The target, a barstar (barnase inhibitor) domain-containing protein from Corynebacterium: MPTSISVSRIRSLDEFYASVMAQLEPSRSAPRNLDGLADVLREFHVTRINCSSWQLSVADSERVMHVLVDERIALVITP

The starting nanobody: QVQLVESGGGLVQPGGSLRLSCAASGFTPSFLFTYWVRQPPGKGLEWVSGINHAGNVIIYADSVEGRFTIIRDNDKKMVYLQMTSLKTEDTAVYYCAKGLFDGGKIQILYEGQGTQVTVSS

A model of the two together, with the target as the first chain:
């Protein structure tokens, strides 16, 4: 079953990891890096992430976007 | 060197639909986003929507989310803005642009000449 999740106010990679994990399985520890994020997104069949208030740096944003491209996940942002 | 050409504007009634097209030529770095921005009568530029090169990262302004859909076709070097449920406040000149995405801030580096959208009964 494809899964769409919603997160908000993302100001760091660690905050993104925690927010994603809280939407999928809040009792589990959040991923600690981008590889862990990819694993979790794949495990839960995430296809779309909606985000209000995306505040990552350009460099961190590009790193996240690269993972999402590889995993075929859409990121939809409303500032 | 970079050219962005908008088309598809016109006169529509409220509740109507319209599809804008942006044809891009020339080279730009792949980390740039393609944006639709608009200038309503007597106002400054407003950000509408954006999409990255891969097409997997999409941004909408709150005022258009749910009504507008940005679409990318890299084979044709086209970006579209599908507009539905149009309102009179959507009346504006719409520009296709390329620029940086910096955590919710948009820096426009290239823009086209615009296409007029008028929503009026």
């Amino acid at each position: 079953m494809p899964t769409s999740i919603s997160v908000s106010r993302i100001r760091s990679l660690d905050e993104f990891y925690a927010s994603v994990m809280a939407q999928l399985e809040p009792s589990r520890s959040a991923p600690r890096n981008l590889d862990g994020l990819a694993d979790v997104l794949r495990e839960f069949h995430v296809t779309r992430i909606n985000c209000s208030s995306w505040q990552l740096s350009v460099a961190d944003s590009e790193r996240v976007m690269h993972v999402l491209v590889d995993e075929r996940i859409a990121l939809v942002i409303t500032p | 060197q970079v050219q962005l050409v908008e088309s598809g504007g016109g006169l529509v009634q409220p509740g109507g639909s319209l599809r804008l097209s942006c044809a891009a030529s020339g080279f730009t770095p792949s980390f740039l986003f393609t944006y639709w921005v608009r200038q309503p009568p007597g106002k400054g530029l407003e950000w509408v929507s954006g999409i990255n090169h891969a097409g997997n990262v999409i941004i909408y302004a709150d005022s258009v989310e749910g009504r507008f859909t940005i679409i990318r076709d890299n084979d044709k070097k086209m970006v579209y803005l599908q507009m539905t449920s149009l309102k009179t406040e959507d009346t504006a000149v719409y520009y296709c642009a390329k620029g940086l995405f910096d955590g919710g801030k948009i820096q426009i580096l290239y823009e086209g000449q615009g296409t007029q959208v008028t929503v009026s009964s």

The site had three parts. A target strand ran from Ala74 to Thr78, flanked by Ile73 and Pro79. A helical stretch presented Val58, Glu62, Met65, Leu68 and Val69, and a loop ran from Trp54 to Ser57.

Residues are numbered sequentially along each chain, not by an antibody scheme, and every swap was made in the binder, on the running best. All structures and outcomes here were computed rather than measured, so they are plausible but unverified predictions.

## Variant 1: Ile58Leu

Consider Ile58Leu, in the strand leading out of CDR2: it greatly raised the predicted affinity over the starting design. The start could not be placed on the target with any confidence. In the variant, binder Leu58 made backbone hydrogen bonds with target Leu75 and Ile77, as paired strands do, and lay against target Val76.

Moving the side-chain branch one carbon out may have eased that pairing, though there was no reliable earlier pose for comparison. The swap was carried forward.

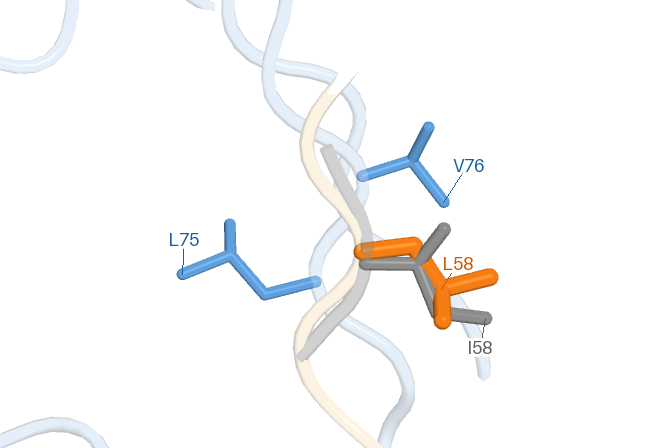
Ile58Leu, with the old side chain in gray, the new one in orange, and target Leu75 and Val76 in blue. These views use one predicted model apiece and draw its polar contacts as dashes; the text goes by what most predictions agree on, which may be fewer bonds.

## Variant 2: Phe101Ile

Under Phe101Ile, in CDR3, the modelled interface became neither appreciably stronger nor weaker. The phenylalanine had rested against target Trp54, Ile77 and Pro79, whereas isoleucine only grazed target Val58. The contacts did not explain why giving up that packing cost so little. Phe101 stayed.

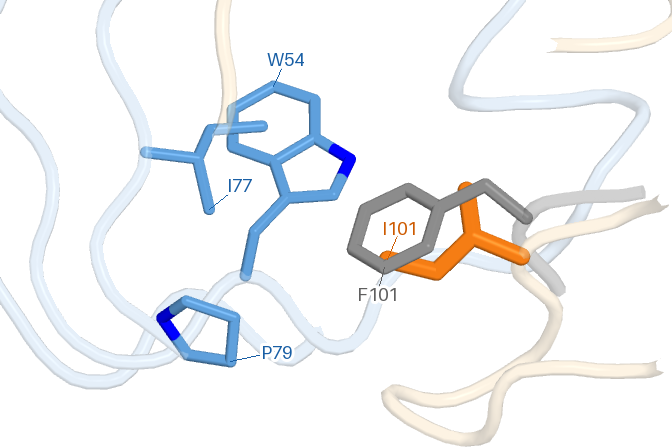
Phe101Ile beside target Trp54, Ile77 and Pro79.

## Variant 3: Gly103Asn

Predicted engagement of the target by the Gly103Asn variant intensified. This CDR3 glycine had made a backbone hydrogen bond with target Leu56. Asparagine kept it and added a hydrogen bond to the backbone of target Ser57.

A short polar residue suits the exposed peptide groups of a loop, and the extra bond probably secured CDR3 there. Asn103 joined Leu58 in the running best.

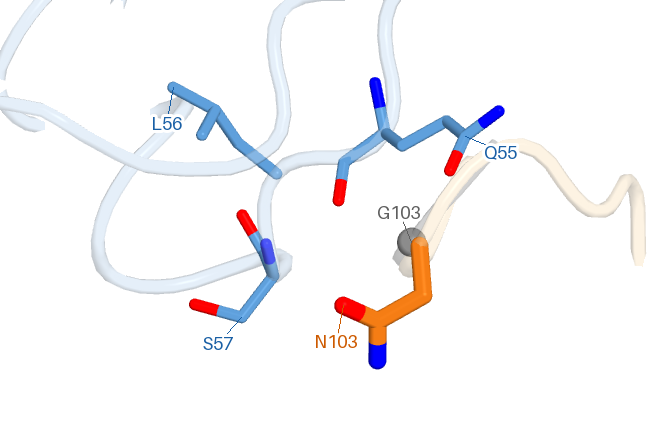
Gly103Asn with target Gln55, Leu56 and Ser57.

## Variant 4: Ile59Trp

What Ile59Trp did to predicted binding was weaken it. Both residues, on the binder's pairing strand, packed against target Ile77 and Pro79. Elsewhere, however, binder Trp47 left target Pro79 and binder Gly104 lost its backbone hydrogen bond with target Trp54, although binder Asn103 gained packing against target Ser57.

The bulky indole seemed to fit only by disturbing other parts of the interface, and it was not kept.

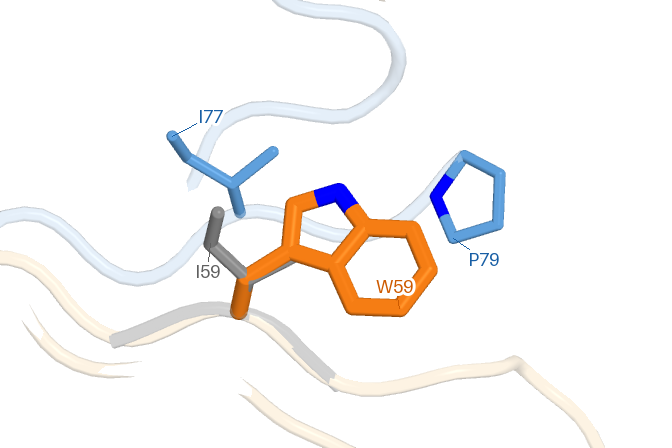
Ile59Trp next to target Ile77 and Pro79.

## Variant 5: Phe31His

In the prediction, the Phe31His variant seemed to bind about as strongly as the running best. From CDR1, phenylalanine had touched both Val58 and Glu62 on the target helix, while histidine touched only Glu62. A polar ring beside that acid may have offset the lost nonpolar contact, or the contact may have mattered little. Phe31 was retained.

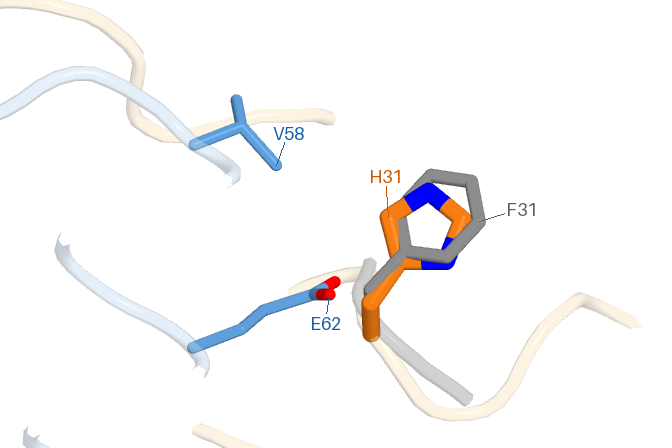
Phe31His with target Val58 and Glu62.

## Variant 6: Asn56Pro

Consider Asn56Pro, in CDR2: relative to the running best, it sharply lowered the computed affinity. Asparagine had packed against target Val69, hydrogen-bonded to the backbone of target Ile73 and paired its own backbone with target Leu75. Proline kept the Leu75 bond and touched target Leu68, Val69 and Ile73, but the hydrogen bond to Ile73 was gone. Binder Phe31 also lost target Glu62.

Extra packing apparently could not replace the polar bond, and proline's ring may also have strained the loop. The swap was dropped.

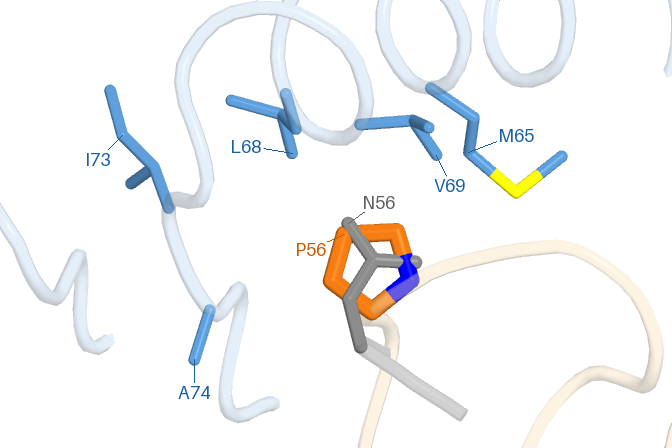
Asn56Pro among target Met65, Leu68, Val69, Ile73 and Ala74.

## Variant 7: Asp102Met

Under Asp102Met, the predicted interface became much weaker. The CDR3 aspartate had both touched target Val58 and hydrogen-bonded to its backbone; methionine kept only the packing. Binder Asn103 also lost its bond to target Ser57, and binder Phe31 came off target Glu62.

A carboxylate is well suited to a free backbone NH near the start of a helix, which was probably the role methionine could not fill. Asp102 stayed.

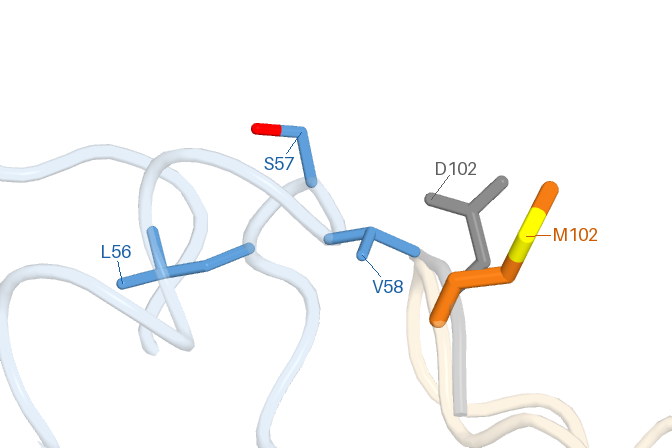
Asp102Met alongside target Leu56, Ser57 and Val58.

## Variant 8: Ile59Phe

Modelled engagement by the Ile59Phe variant waned sharply. Isoleucine had spanned target Ile77 and Pro79, but phenylalanine reached only Ile77, and binder Phe101 lost its own contact with that residue. Together with the tryptophan result, this suggested a space shaped for a compact, branched side chain. The running best was unchanged.

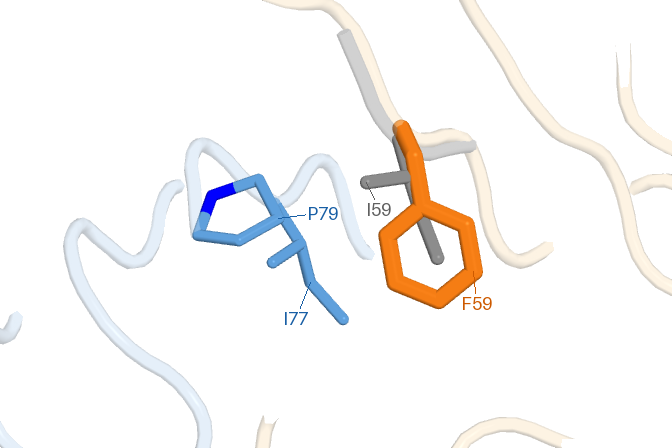
Ile59Phe with target Ile77 and Pro79.

## Variant 9: Gly104His

What Gly104His did to computed binding was weaken it greatly. The CDR3 glycine had made a backbone hydrogen bond with target Trp54, whereas histidine found no lasting contact. Its binder neighbours suffered too, with Asp102 losing its hydrogen bond to target Val58 and Asn103 its backbone bond with target Leu56. Binder Phe31 left target Glu62.

A new contact between binder Phe101 and target Met65 did not compensate. The side chain seemed to have shifted CDR3 along the target loop, and glycine was kept.

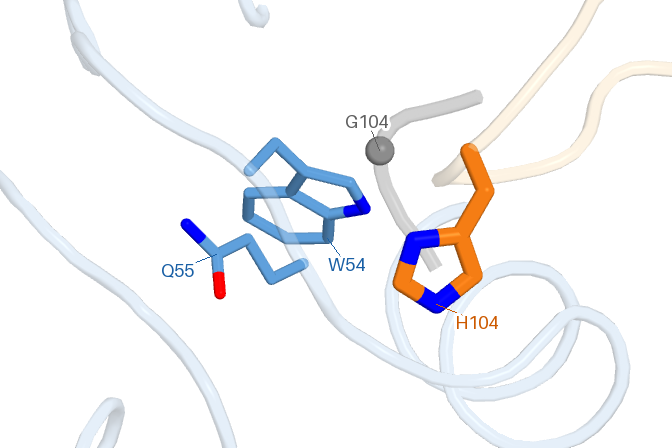
Gly104His near target Trp54 and Gln55.

## Variant 10: Asn56Leu

The Asn56Leu variant appeared, in the model, to bind less strongly than the running best. Leucine preserved the packing against target Val69 and the backbone bond with target Leu75, losing only the hydrogen bond to target Ile73. Because leucine is close to asparagine in size and shape, this pointed fairly directly to the amide as the useful feature. Asn56 stayed.

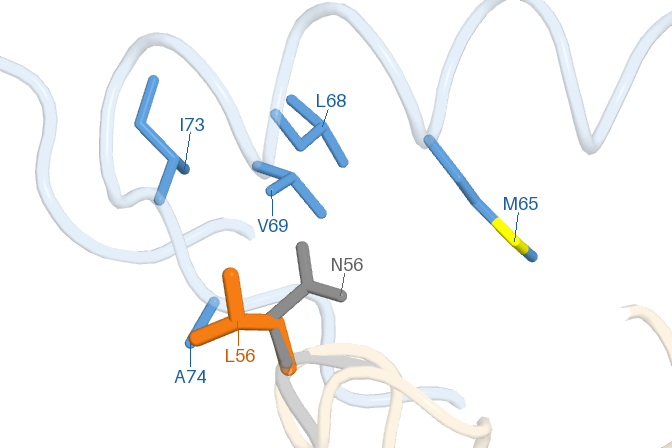
Asn56Leu with target Met65, Leu68, Val69, Ile73 and Ala74.

## Variant 11: Gly104Arg

Take Gly104Arg: the predicted affinity fell far below that of the running best. Arginine gave up glycine's bond with target Trp54 and settled on no other partner. Binder Phe101 traded target Ile77 for Met65, and binder Asn103 gained packing and a hydrogen bond at target Gln55. Meanwhile binder Asp102 lost its bond to target Val58, and binder Phe31 its contact with target Glu62.

The new contacts probably reflected a displaced loop more than a useful grip, and the swap was discarded.

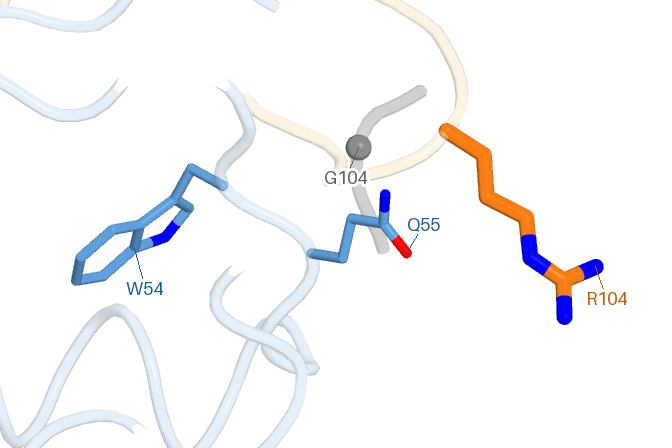
Gly104Arg beside target Trp54 and Gln55.

## Variant 12: Gly104Ala

Under Gly104Ala, the computed interface became weaker. Alanine also lost the bond with target Trp54 and made no stable contact. Binder Asn103 gained packing against target Gln55, but binder Phe31 and Phe101 left target Glu62 and Ile77 respectively, and binder Asp102 lost its bond to target Val58.

The penalty was smaller than with histidine or arginine, yet even a methyl group was unwelcome. The position probably needed either glycine's small size or its unusual backbone freedom. Gly104 remained.

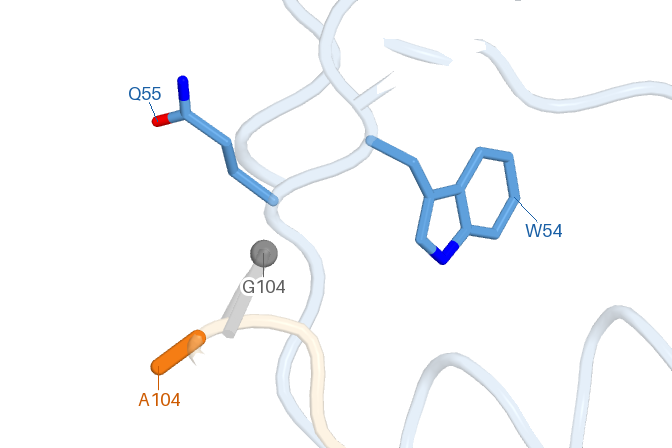
Gly104Ala with target Trp54 and Gln55.

## Variant 13: Leu58Phe

Predicted engagement of the target by the Leu58Phe variant intensified. In the running best, binder Leu58 made backbone hydrogen bonds with target Leu75 and Ile77, and phenylalanine made the same ones, so the contacts did not explain the gain. Phenylalanine's preference for strand conformations may have steadied the pairing. Phe58 was carried forward with Asn103.

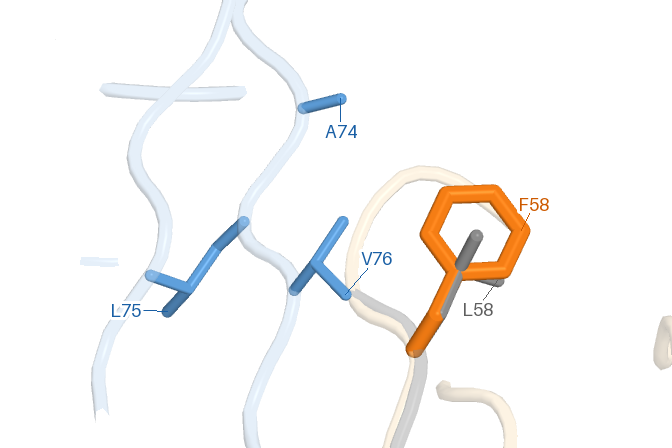
Leu58Phe alongside target Ala74, Leu75 and Val76.

## Variant 14: Phe101Val

What Phe101Val did to modelled binding was weaken it severely. In this running best, the ring lay against target Trp54 and Ile77, while valine merely brushed target Val58. Binder Phe31 also lost target Val58, and binder Gly104 its backbone bond with target Trp54.

Isoleucine had been tolerated with equally sparse contact, so the missing ring was unlikely to be the whole cause. Valine may have been too small to support the loop, although the two swaps were made on different backgrounds. Phe101 stayed.

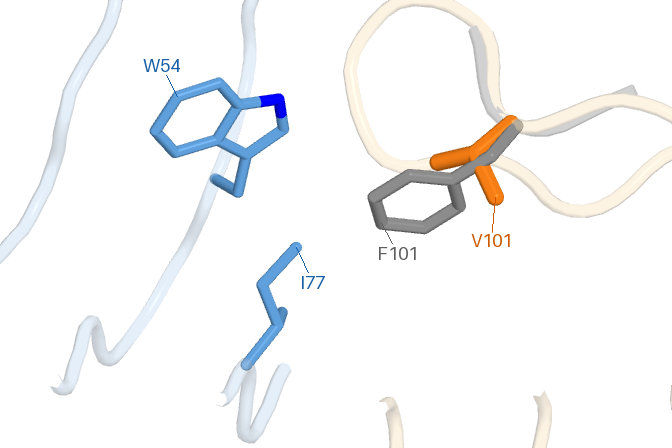
Phe101Val near target Trp54 and Ile77.

## Variant 15: Phe101Leu

The Phe101Leu variant was predicted to bind about as strongly as the running best. Leucine replaced the ring's packing against target Trp54 and Ile77 with glancing contacts to target Trp54, Leu56, Val58 and Ile77. This fitted the idea that enough hydrophobic bulk mattered more here than aromaticity. With no clear gain, the swap was not adopted.

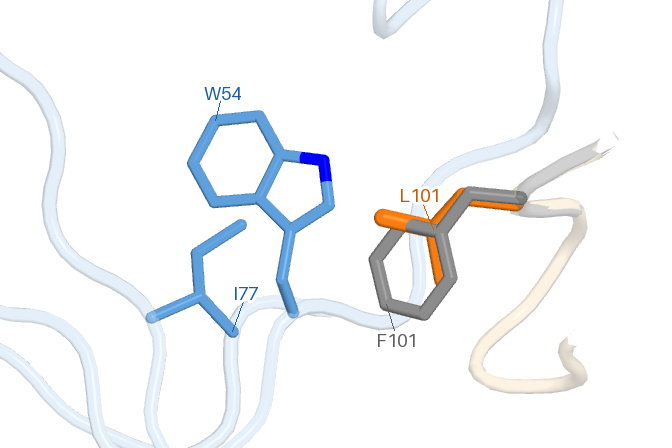
Phe101Leu with target Trp54 and Ile77.

## Variant 16: Ile59Phe beside Phe58

Consider Ile59Phe again, now next to binder Phe58: it lowered the predicted affinity relative to the running best. As before, the ring kept target Ile77 but lost Pro79, and binder Phe101 came off target Ile77. This time binder Gly104 also lost its bond with target Trp54. The new neighbour had apparently not made room for an aromatic residue, and Ile59 stayed.

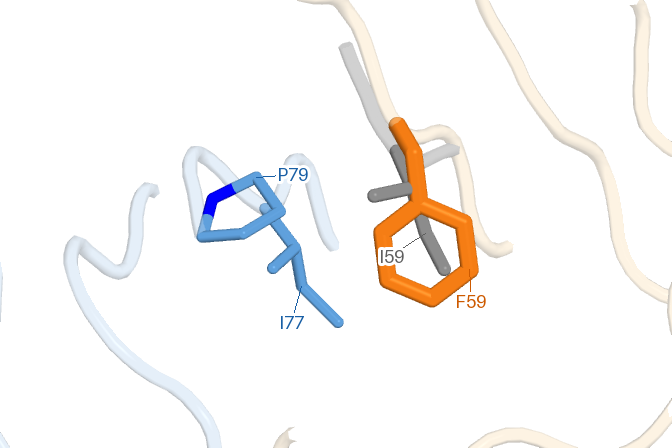
Ile59Phe beside target Ile77 and Pro79.

## Variant 17: Asn56Ile

Under Asn56Ile, the modelled interface became weaker. Isoleucine kept the backbone bond with target Leu75 and packed against target Leu68 as well as Val69, but lost the hydrogen bond to target Ile73. Proline, leucine and isoleucine had all removed that bond and all fared worse, which suggested that it was worth more than added nonpolar contact. Asn56 was retained.

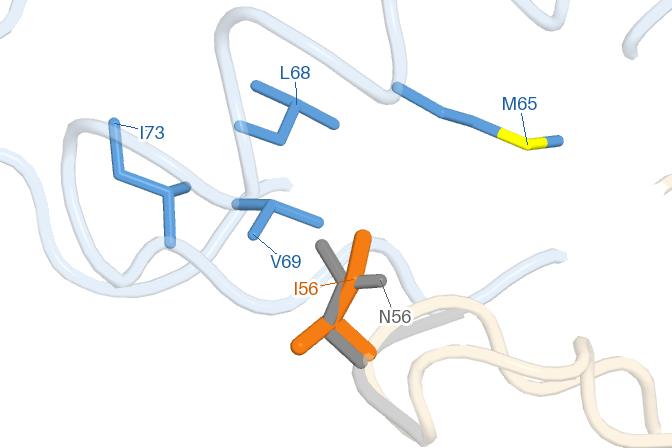
Asn56Ile among target Met65, Leu68, Val69 and Ile73.

## The final design

The best design overall was variant 13, which differed from the start by Ile58Phe + Gly103Asn. It was predicted to bind far better than the starting nanobody, with a confidently modelled interface.

Its sequence: QVQLVESGGGLVQPGGSLRLSCAASGFTPSFLFTYWVRQPPGKGLEWVSGINHAGNVFIYADSVEGRFTIIRDNDKKMVYLQMTSLKTEDTAVYYCAKGLFDNGKIQILYEGQGTQVTVSS

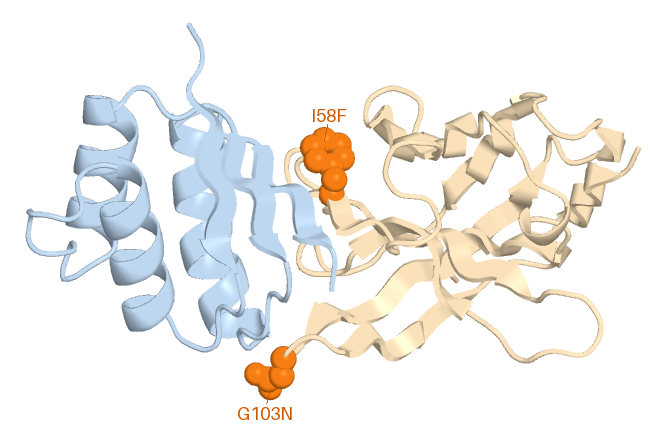
The whole final complex, with the target in pale blue, the binder in pale orange, and the side chains from Ile58Phe + Gly103Asn as orange spheres.

## What this target wants

The predictions favored a binder that held the target's backbone in two places. The first was the target strand, where binder residues 56, 58 and 60 paired with target Leu75 and Ile77. Binder position 56 did best as asparagine, which also bonded to target Ile73. At binder 58, leucine improved on isoleucine and phenylalanine on leucine, while 59 did best as a compact isoleucine spanning target Ile77 and Pro79.

The second was the target stretch from Trp54 to Val58, held by CDR3. Here the predictions favored short hydrogen-bonding residues, binder Asp102 and Asn103, followed by glycine at 104.

Largely hydrophobic packing surrounded these bonds. Binder position 101 accepted phenylalanine, leucine or isoleucine, and 31 accepted phenylalanine or histidine. Binder Phe33 and Val57 met target Met65, binder Trp47 met target Pro79, and binder Tyr60 met target Val76, but these were never varied, so their preferences remained untested.

The binder changes that the predictions disfavored were nonpolar replacements at 56 or 102, aromatic rings at 59, a residue as small as valine at 101, and every side chain tried at 104. Added packing repeatedly failed to make up for a lost hydrogen bond to the target's backbone.